User: The target is an anti-sigma factor antagonist from Saccharothrix: MVDPVAGVTATITLHRSVSVVVVRGEVDAATVPVVHTALSAELDRHPRRLVVDLTGVEFIDPTGLRLLADTTQRGERSGTAVAVSASHLAVLRPMRLTGLDQAMTVRGSVDEAVTELLARRSG

The starting binder is a nanobody: QVQLQESGGGLVQAGGSLRLSCKASGITLSKYLTTWYRQAPGKERELVALIFQSGDTYTVDSVKGRFTISRDNVQNTVYLEMNNLKPEDTAVYYCNAENIIRSLQYWGQGTQVTVSS

Here is the predicted structure of the unmutated complex.
């Protein structure tokens, strides 16, 4: 966990040739702009597949949940298949309680999320 | 047509208690994620507590044990019970109701809480 002012990091990488935005820290109203910038930059490249990796996220509030929903919707409109990787209960529980886990592809690890996206037919 | 009305703020001495209310019209709060935020002068708005549609709650560590969020479905009202108030709790408190899946969000106008030492 970072000190009180650091908050969050978002970095772009590849896993098995699939774009992955790796998020670490806490995702809330103060930190969401960092994550939003990384996600928007990657979506603007129009990749076929994107994983939002939240396995390093220790907390997410409603602002963060909204960003995830928006990212998936933007991907649907632009032809990018989006999945989330998350394993921490601090992320999985709010996603379940808001129903977001039914509206998005969620897997326990980056590799599982990438595997799911690669298994889909190319369109 | 949708309105969230906050009430219950005011001036209180340190160690005192207040109960904030967020009464909704035009929506049924049990179908929304309801959150109390606060914003102190010169600071960013921050999460205080939230209650899910299910009734499950979360309260941030800085107020845990002192603040309690709850919902009364008959009155269509969400409360924030604030005990053992400290000067650092001074802020405008905002109620937010949100349906993440439908991208619907509503805000109240805020209620001032001032805790004097």
């Amino acid at each position: 966990m970072v000190d009180p002012v650091a908050g969050v990091t978002a970095t772009i990488t590849l896993h098995r040739s699939v774009s992955v935005v790796v998020v670490r820290g806490e995702v809330d109203a103060a930190t969401v702009p960092v994550v939003h910038t990384a996600l928007s930059a990657e979506l603007d490249r129009h990749p076929r597949r994107l994983v939002v990796d939240l396995t390093g996220v220790e907390f997410i509030d409603p602002t963060g949940l909204r960003l995830l929903a928006d990212t998936t919707q933007r991907g649907e409109r632009s032809g990018t298949a989006v999945a989330v990787s998350a394993s921490h209960l601090a992320v999985l529980r709010p996603m379940r309680l808001t129903g977001l886990d039914q509206a998005m592809t969620v897997r326990g690890s980056v590799d599982e999320a990438v595997t799911e996206l690669l298994a889909r037919r190319s369109g | 047509q949708v309105q969230l009305q906050e009430s219950g703020g005011g001036l209180v001495q340190a160690g005192g208690s207040l109960r904030l209310s967020c009464k909704a019209s035009g929506i049924t709060l049990s179908k929304y994620l309801t959150t109390w935020y606060r914003q102190a002068p010169g600071k960013e708005r921050e999460l205080v507590a939230l209650i899910f549609q299910s009734g499950d709650t979360y309260t941030v560590d800085s107020v845990k044990g002192r603040f309690t969020i709850s919902r009364d479905n008959v009155q269509n009202t969400v409360y924030l019970e604030m005990n053992n108030l400290k000067p650092e709790d001074t802020a405008v408190y905002y109620c937010n109701a949100e349906n993440i899946i439908r991208s619907l969000q509503y805000w109240g106008q805020g209620t001032q809480v001032t805790v004097s030492s």

Where do they meet?

Advisor: The target's helices supply hydrophobic residues, including Pro62, Leu65, Pro94, Leu97 and Leu100, alongside charged Arg66, Asp70 and Arg93. Its loops add Phe59 and Gly99. Numbering is sequential along each chain, not by an antibody scheme. All structures and binding effects here are predictions, not experimental findings.

User: Call the best design so far the parent. Binder Leu50 touches target Pro62, Tyr58 touches target Phe59, and Gln105 hydrogen-bonds to target Arg66. Does the L50I, Y58S, Q105N mutant attach better?

Advisor: No, it is predicted to attach far less well, with no reliable pose. Losing the ring against Phe59 or shortening the reach to Arg66 could be responsible, but the replacements are not separated.

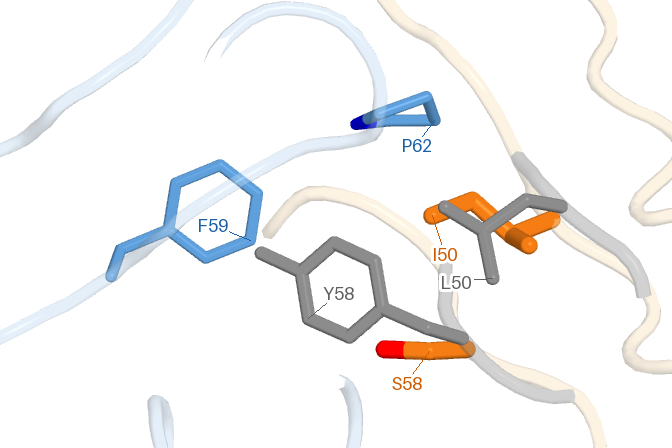
L50I and Y58S, overlaid on the parent's pose near target Phe59 and Pro62, with old side chains gray, new ones orange and target residues blue. These views use one predicted model apiece and draw its polar contacts as dashes; only those that persist from model to model count as bonds in the text.

User: Binder Asp56 touches target Leu97 and forms a salt bridge with Arg93, while binder Ile101 meets target Gly99 and Leu100. Does D56S with I101E bind more tightly?

Advisor: No, far less tightly in the model, which finds no convincing arrangement. The pair removes a salt bridge and puts a charge against a nonpolar patch, and either could hurt.

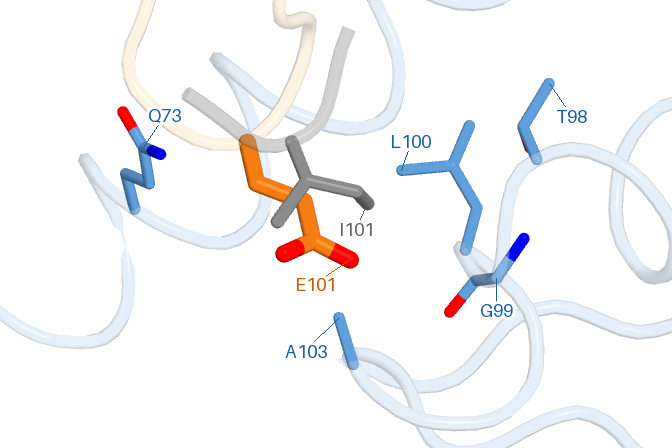
I101E near target Gly99, Leu100 and Ala103.

User: Binder Phe52, in CDR2, rests on target Pro94, Leu97 and Thr98. Is F52Y a good or bad idea?

Advisor: A good idea: predicted affinity rises, and this becomes the parent. Tyrosine keeps the ring and the same partners, so the contacts do not explain the gain.

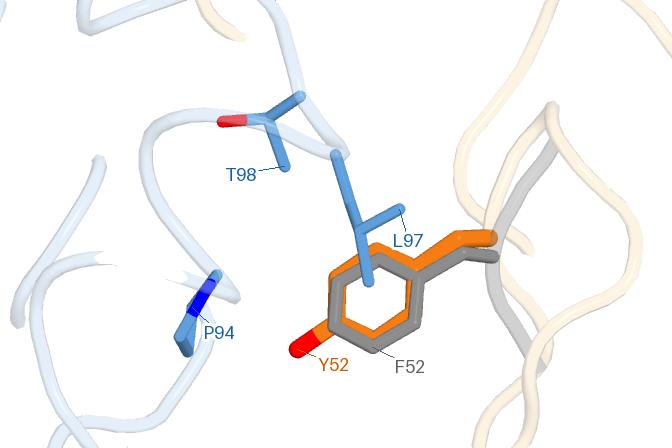
F52Y beside target Pro94, Leu97 and Thr98.

User: Binder Ser103, in CDR3, grazes target Asp70 and Gln73. Does S103T reduce the hold?

Advisor: No, the predicted hold is about the same, so the parent stays. Threonine also brushes target Arg66 and Ala69, but seems too short to pack firmly. A few contacts appear elsewhere without evident benefit.

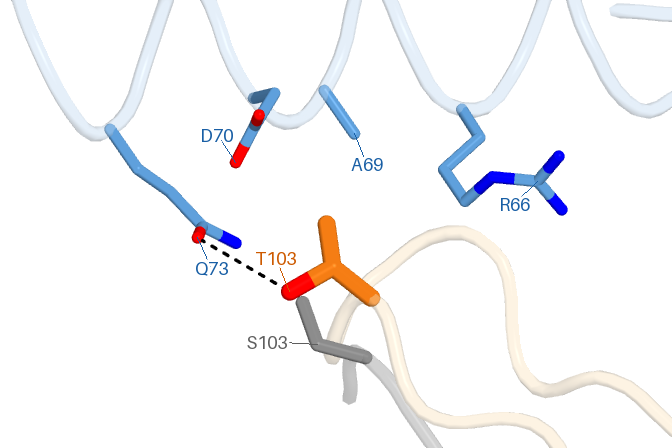
S103T near target Arg66, Ala69, Asp70 and Gln73.

User: Binder Gln53 only skims target Leu97 and Thr98. Say what Q53K does together with S103H at that grazing serine.

Advisor: The pair tightens the modelled interaction and is carried forward. Lys53 remains peripheral, while His103 lies against target Ala69, Asp70 and Gln73 and hydrogen-bonds to Asp70. The larger polar ring plausibly bridges a gap, though neither replacement is tested alone.

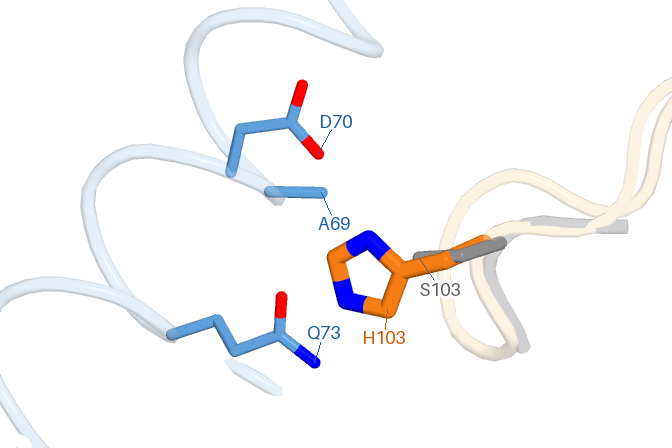
S103H beside target Ala69, Asp70 and Gln73.

User: Binder Ile100 contacts target Leu65 and Thr98, and binder Gln105 bonds to target Arg66. Is attachment better after I100F with Q105R?

Advisor: No, it is predicted to be about as before, and the parent stands. Phe100 additionally reaches target Pro62, Arg66 and Leu100, but Arg105 trades a hydrogen bond for packing against a like charge. Binder Ile101 and His103 also lose some packing, so gains and losses may cancel.

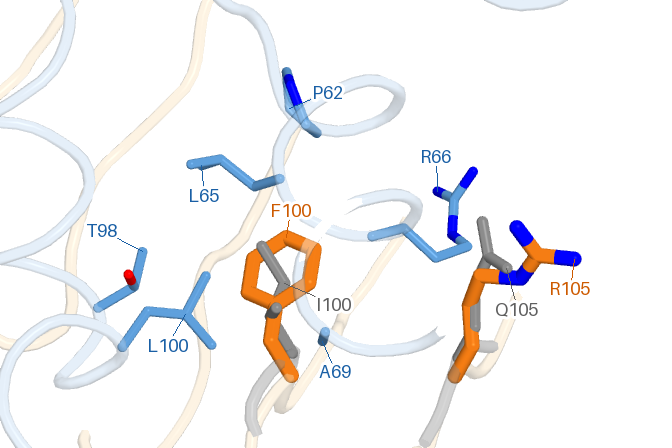
I100F and Q105R near target Pro62, Leu65, Arg66 and Leu100.

User: Binder Glu98 forms a salt bridge with target Arg66, and binder Ile100 sits on target Leu65 and Thr98. Does E98K with I100P bind more tightly?

Advisor: No, far less tightly by prediction, and its placement is uncertain. Lysine would turn attraction into repulsion, while proline could distort CDR3. Either might suffice.

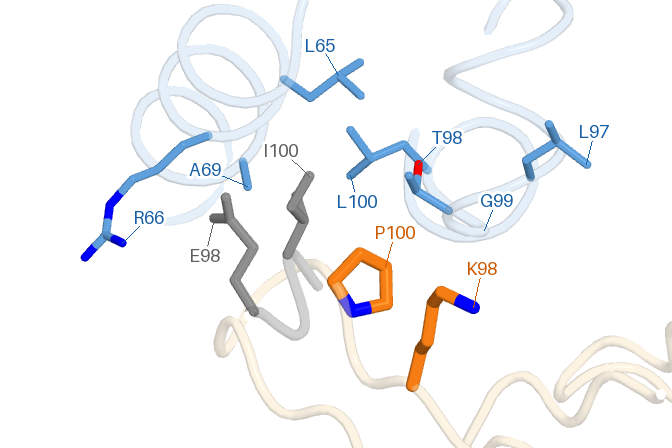
E98K and I100P near target Leu65, Arg66 and Thr98.

User: In this parent, binder Ile101 touches target Gly99, Leu100 and Ala103. Is I101V good or bad?

Advisor: Neither, really. Computed binding holds steady, and the parent keeps isoleucine. Valine reaches the same residues, suggesting that a smaller branched hydrophobe covers this patch adequately.

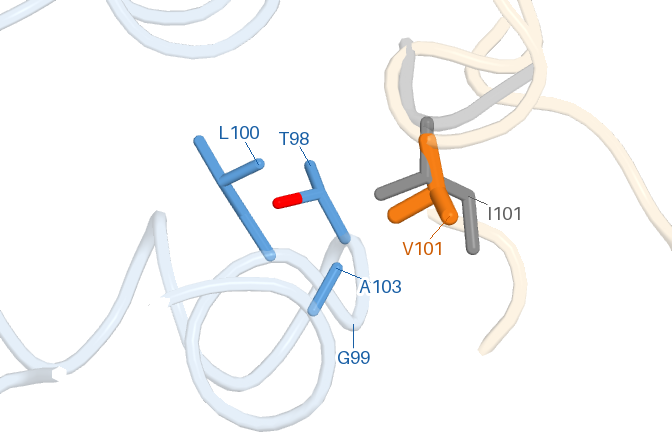
I101V beside target Gly99, Leu100 and Ala103.

User: Binder Leu33, in CDR1, leans on target Pro62, and Tyr52 covers target Pro94, Leu97 and Thr98. Does L33M with Y52D reduce the hold?

Advisor: Yes, the predicted hold is greatly reduced, with no dependable pose. A short, charged aspartate on a largely nonpolar surface is the likelier cause, although methionine may contribute.

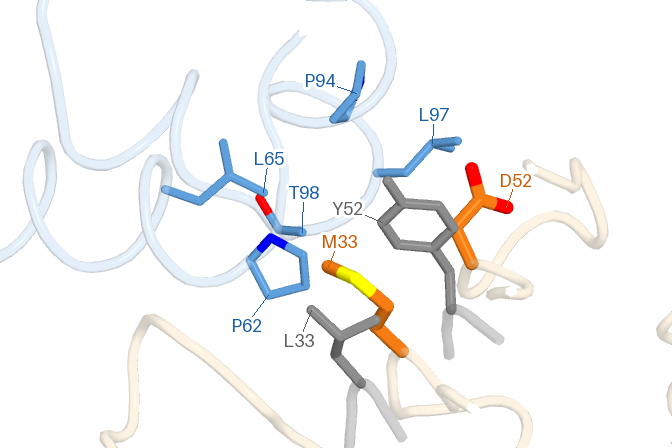
L33M and Y52D near target Pro62, Pro94, Leu97 and Thr98.

User: Say what I100F does alone, replacing the isoleucine on target Leu65 and Thr98.

Advisor: Nothing notable; the modelled interaction holds, and the parent is unchanged. The ring again adds target Pro62, Arg66 and Leu100, but binder Ile101 slips off target Ala103 and binder His103 stops packing on target Asp70. Broader contact here may come at the neighbors' expense. The similar result with Q105R suggests that replacement matters little.

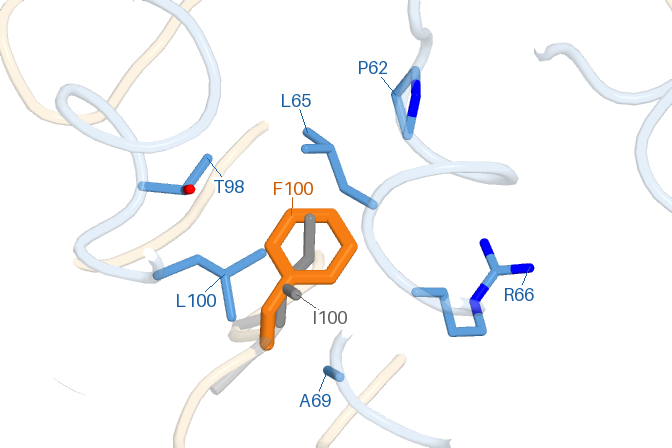
I100F among target Pro62, Leu65, Arg66, Thr98 and Leu100.

User: Does the binder attach better after Y52W, which enlarges the ring on target Pro94, Leu97 and Thr98?

Advisor: No, it is expected to attach much less well. Tryptophan keeps those partners and adds target Leu65, but binder Asp56 loses its packing against target Arg93 and Leu97. The extra bulk may push the neighboring part of CDR2 out of position.

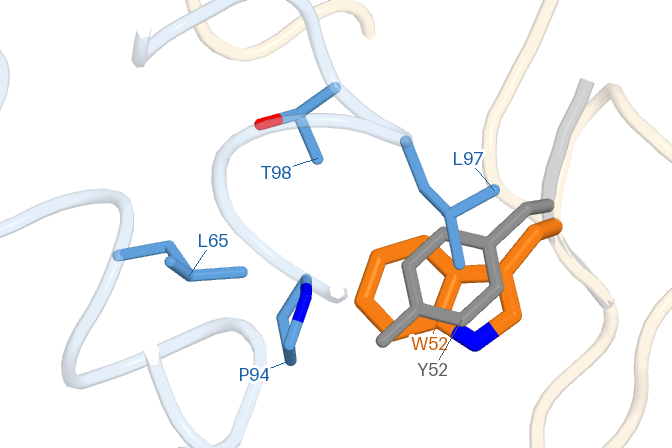
Y52W beside target Leu65, Pro94, Leu97 and Thr98.

User: Does Y52T, at that same ring position, bind more tightly?

Advisor: No, far less tightly in the model, with no settled pose. Threonine offers a hydroxyl but probably cannot span the surface the ring covers.

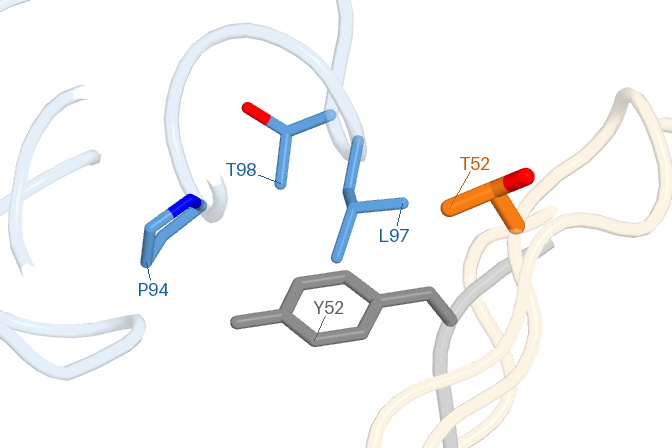
Y52T near target Pro94, Leu97 and Thr98.

User: Y52E replaces that ring too, and D56P replaces the binder aspartate paired with target Arg93. Together, good idea or bad?

Advisor: Bad idea; predicted binding drops sharply, and no trustworthy complex emerges. Charge replaces aromatic packing, the salt bridge partner disappears, and proline constrains the backbone. Their shares of the loss are unknown.

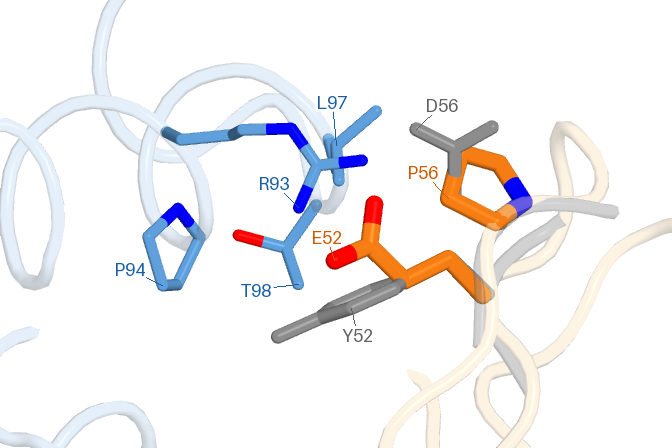
Y52E and D56P, overlaid on the parent's pose near target Arg93, Pro94, Leu97 and Thr98.

User: Binder Leu50 lies against target Pro62. Does L50I alone reduce the hold?

Advisor: No, the computed hold is essentially unaffected, and the parent keeps leucine. Isoleucine still meets Pro62, with small packing shifts elsewhere. That points to Y58S, Q105N or the combination in the first mutant's loss, though its parent was different.

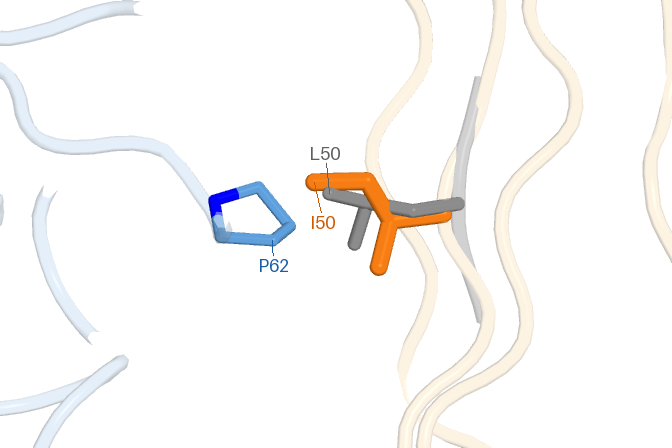
L50I beside target Pro62.

User: Say what Y52L does in place of the tyrosine on target Pro94, Leu97 and Thr98.

Advisor: It greatly loosens the predicted interaction, leaving no credible pose. Hydrophobicity alone is apparently insufficient. Given the threonine and tryptophan results, this spot seems to need a flat ring of about phenylalanine or tyrosine size.

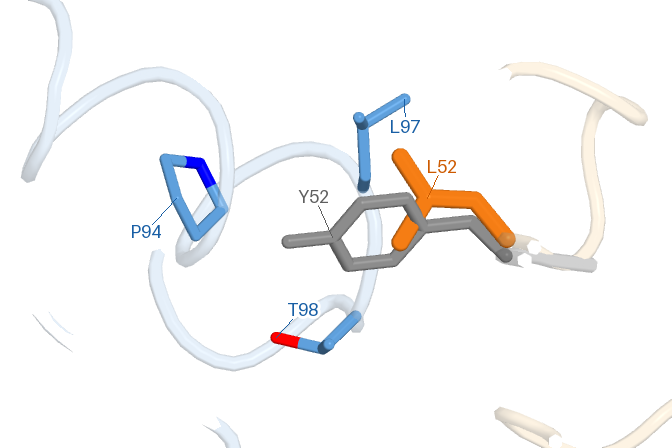
Y52L, overlaid on the parent's pose near target Pro94, Leu97 and Thr98.

User: Binder Ser54 brushes target Leu97, binder Ile100 meets target Leu65 and Thr98, and binder Ile101 meets target Gly99, Leu100 and Ala103. Is attachment better with S54G, I100F and I101V?

Advisor: Yes, this mutant is predicted to attach better and becomes the parent. Gly54 makes no lasting target contact, Phe100 spreads as before, and Val101 retains all its partners. Binder His103 loses target Asp70, and binder Asp56 packs less on target Arg93 but keeps the salt bridge.

I100F and I101V are each neutral alone. Glycine may ease the CDR2 turn, or valine may accommodate the neighboring ring, but the contacts do not settle it.

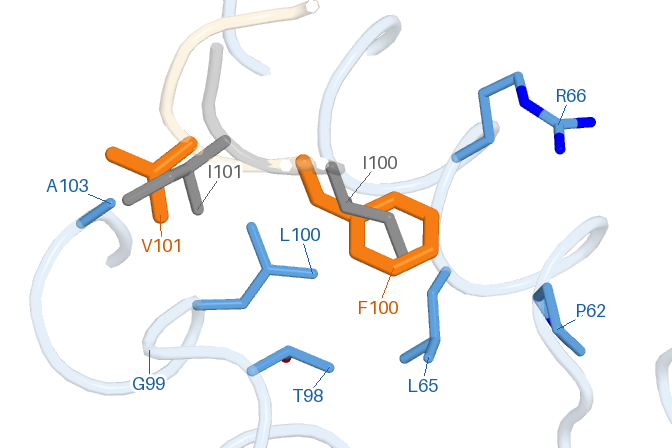
I100F and I101V near target Leu65, Arg66, Thr98, Gly99, Leu100 and Ala103.

User: Which design is best overall?

Advisor: That last mutant, which carries F52Y, Q53K, S54G, I100F, I101V and S103H. It has a confidently modelled interface and is predicted to bind far better than the start.

Its sequence is: QVQLQESGGGLVQAGGSLRLSCKASGITLSKYLTTWYRQAPGKERELVALIYKGGDTYTVDSVKGRFTISRDNVQNTVYLEMNNLKPEDTAVYYCNAENFVRHLQYWGQGTQVTVSS

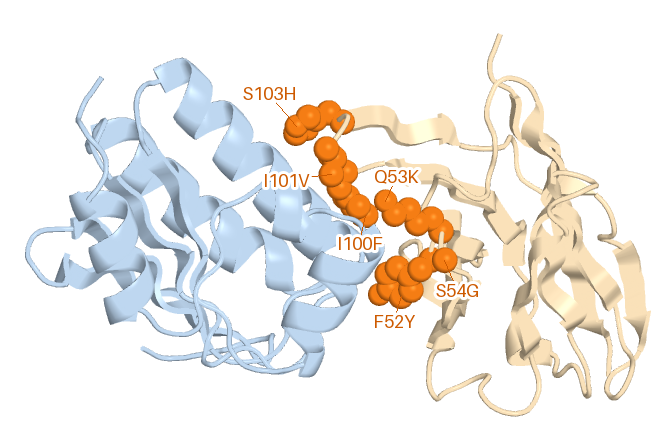
The final complex, with the target pale blue, the binder pale orange and side chains that differ from the start as orange spheres.

User: What does this target want from a binder?

Advisor: The predictions favor tyrosine at binder position 52, over target Pro94, Leu97 and Thr98, with phenylalanine second. They favor hydrophobes in CDR3: isoleucine or phenylalanine at 100 against target Leu65, and isoleucine or valine at 101 against target Leu100. Binder Leu33 and leucine or isoleucine at 50 cover target Pro62, while binder Tyr58 covers target Phe59.

Around this core, the favored designs keep binder Asp56 and Glu98 opposite target Arg93 and Arg66. Binder His103 reaches target Ala69 and Gln73, hydrogen-bonding to the latter in the final model. Its benefit, like those of binder Lys53 and Gly54, appears only in combinations.

The predictions most clearly disfavor tryptophan or a nonaromatic residue at 52. Combined replacements also caution against charges on the nonpolar patches, prolines at binder 56 or 100, and losing the salt bridges or the ring at 58. Extra contacts alone do not ensure better predicted binding.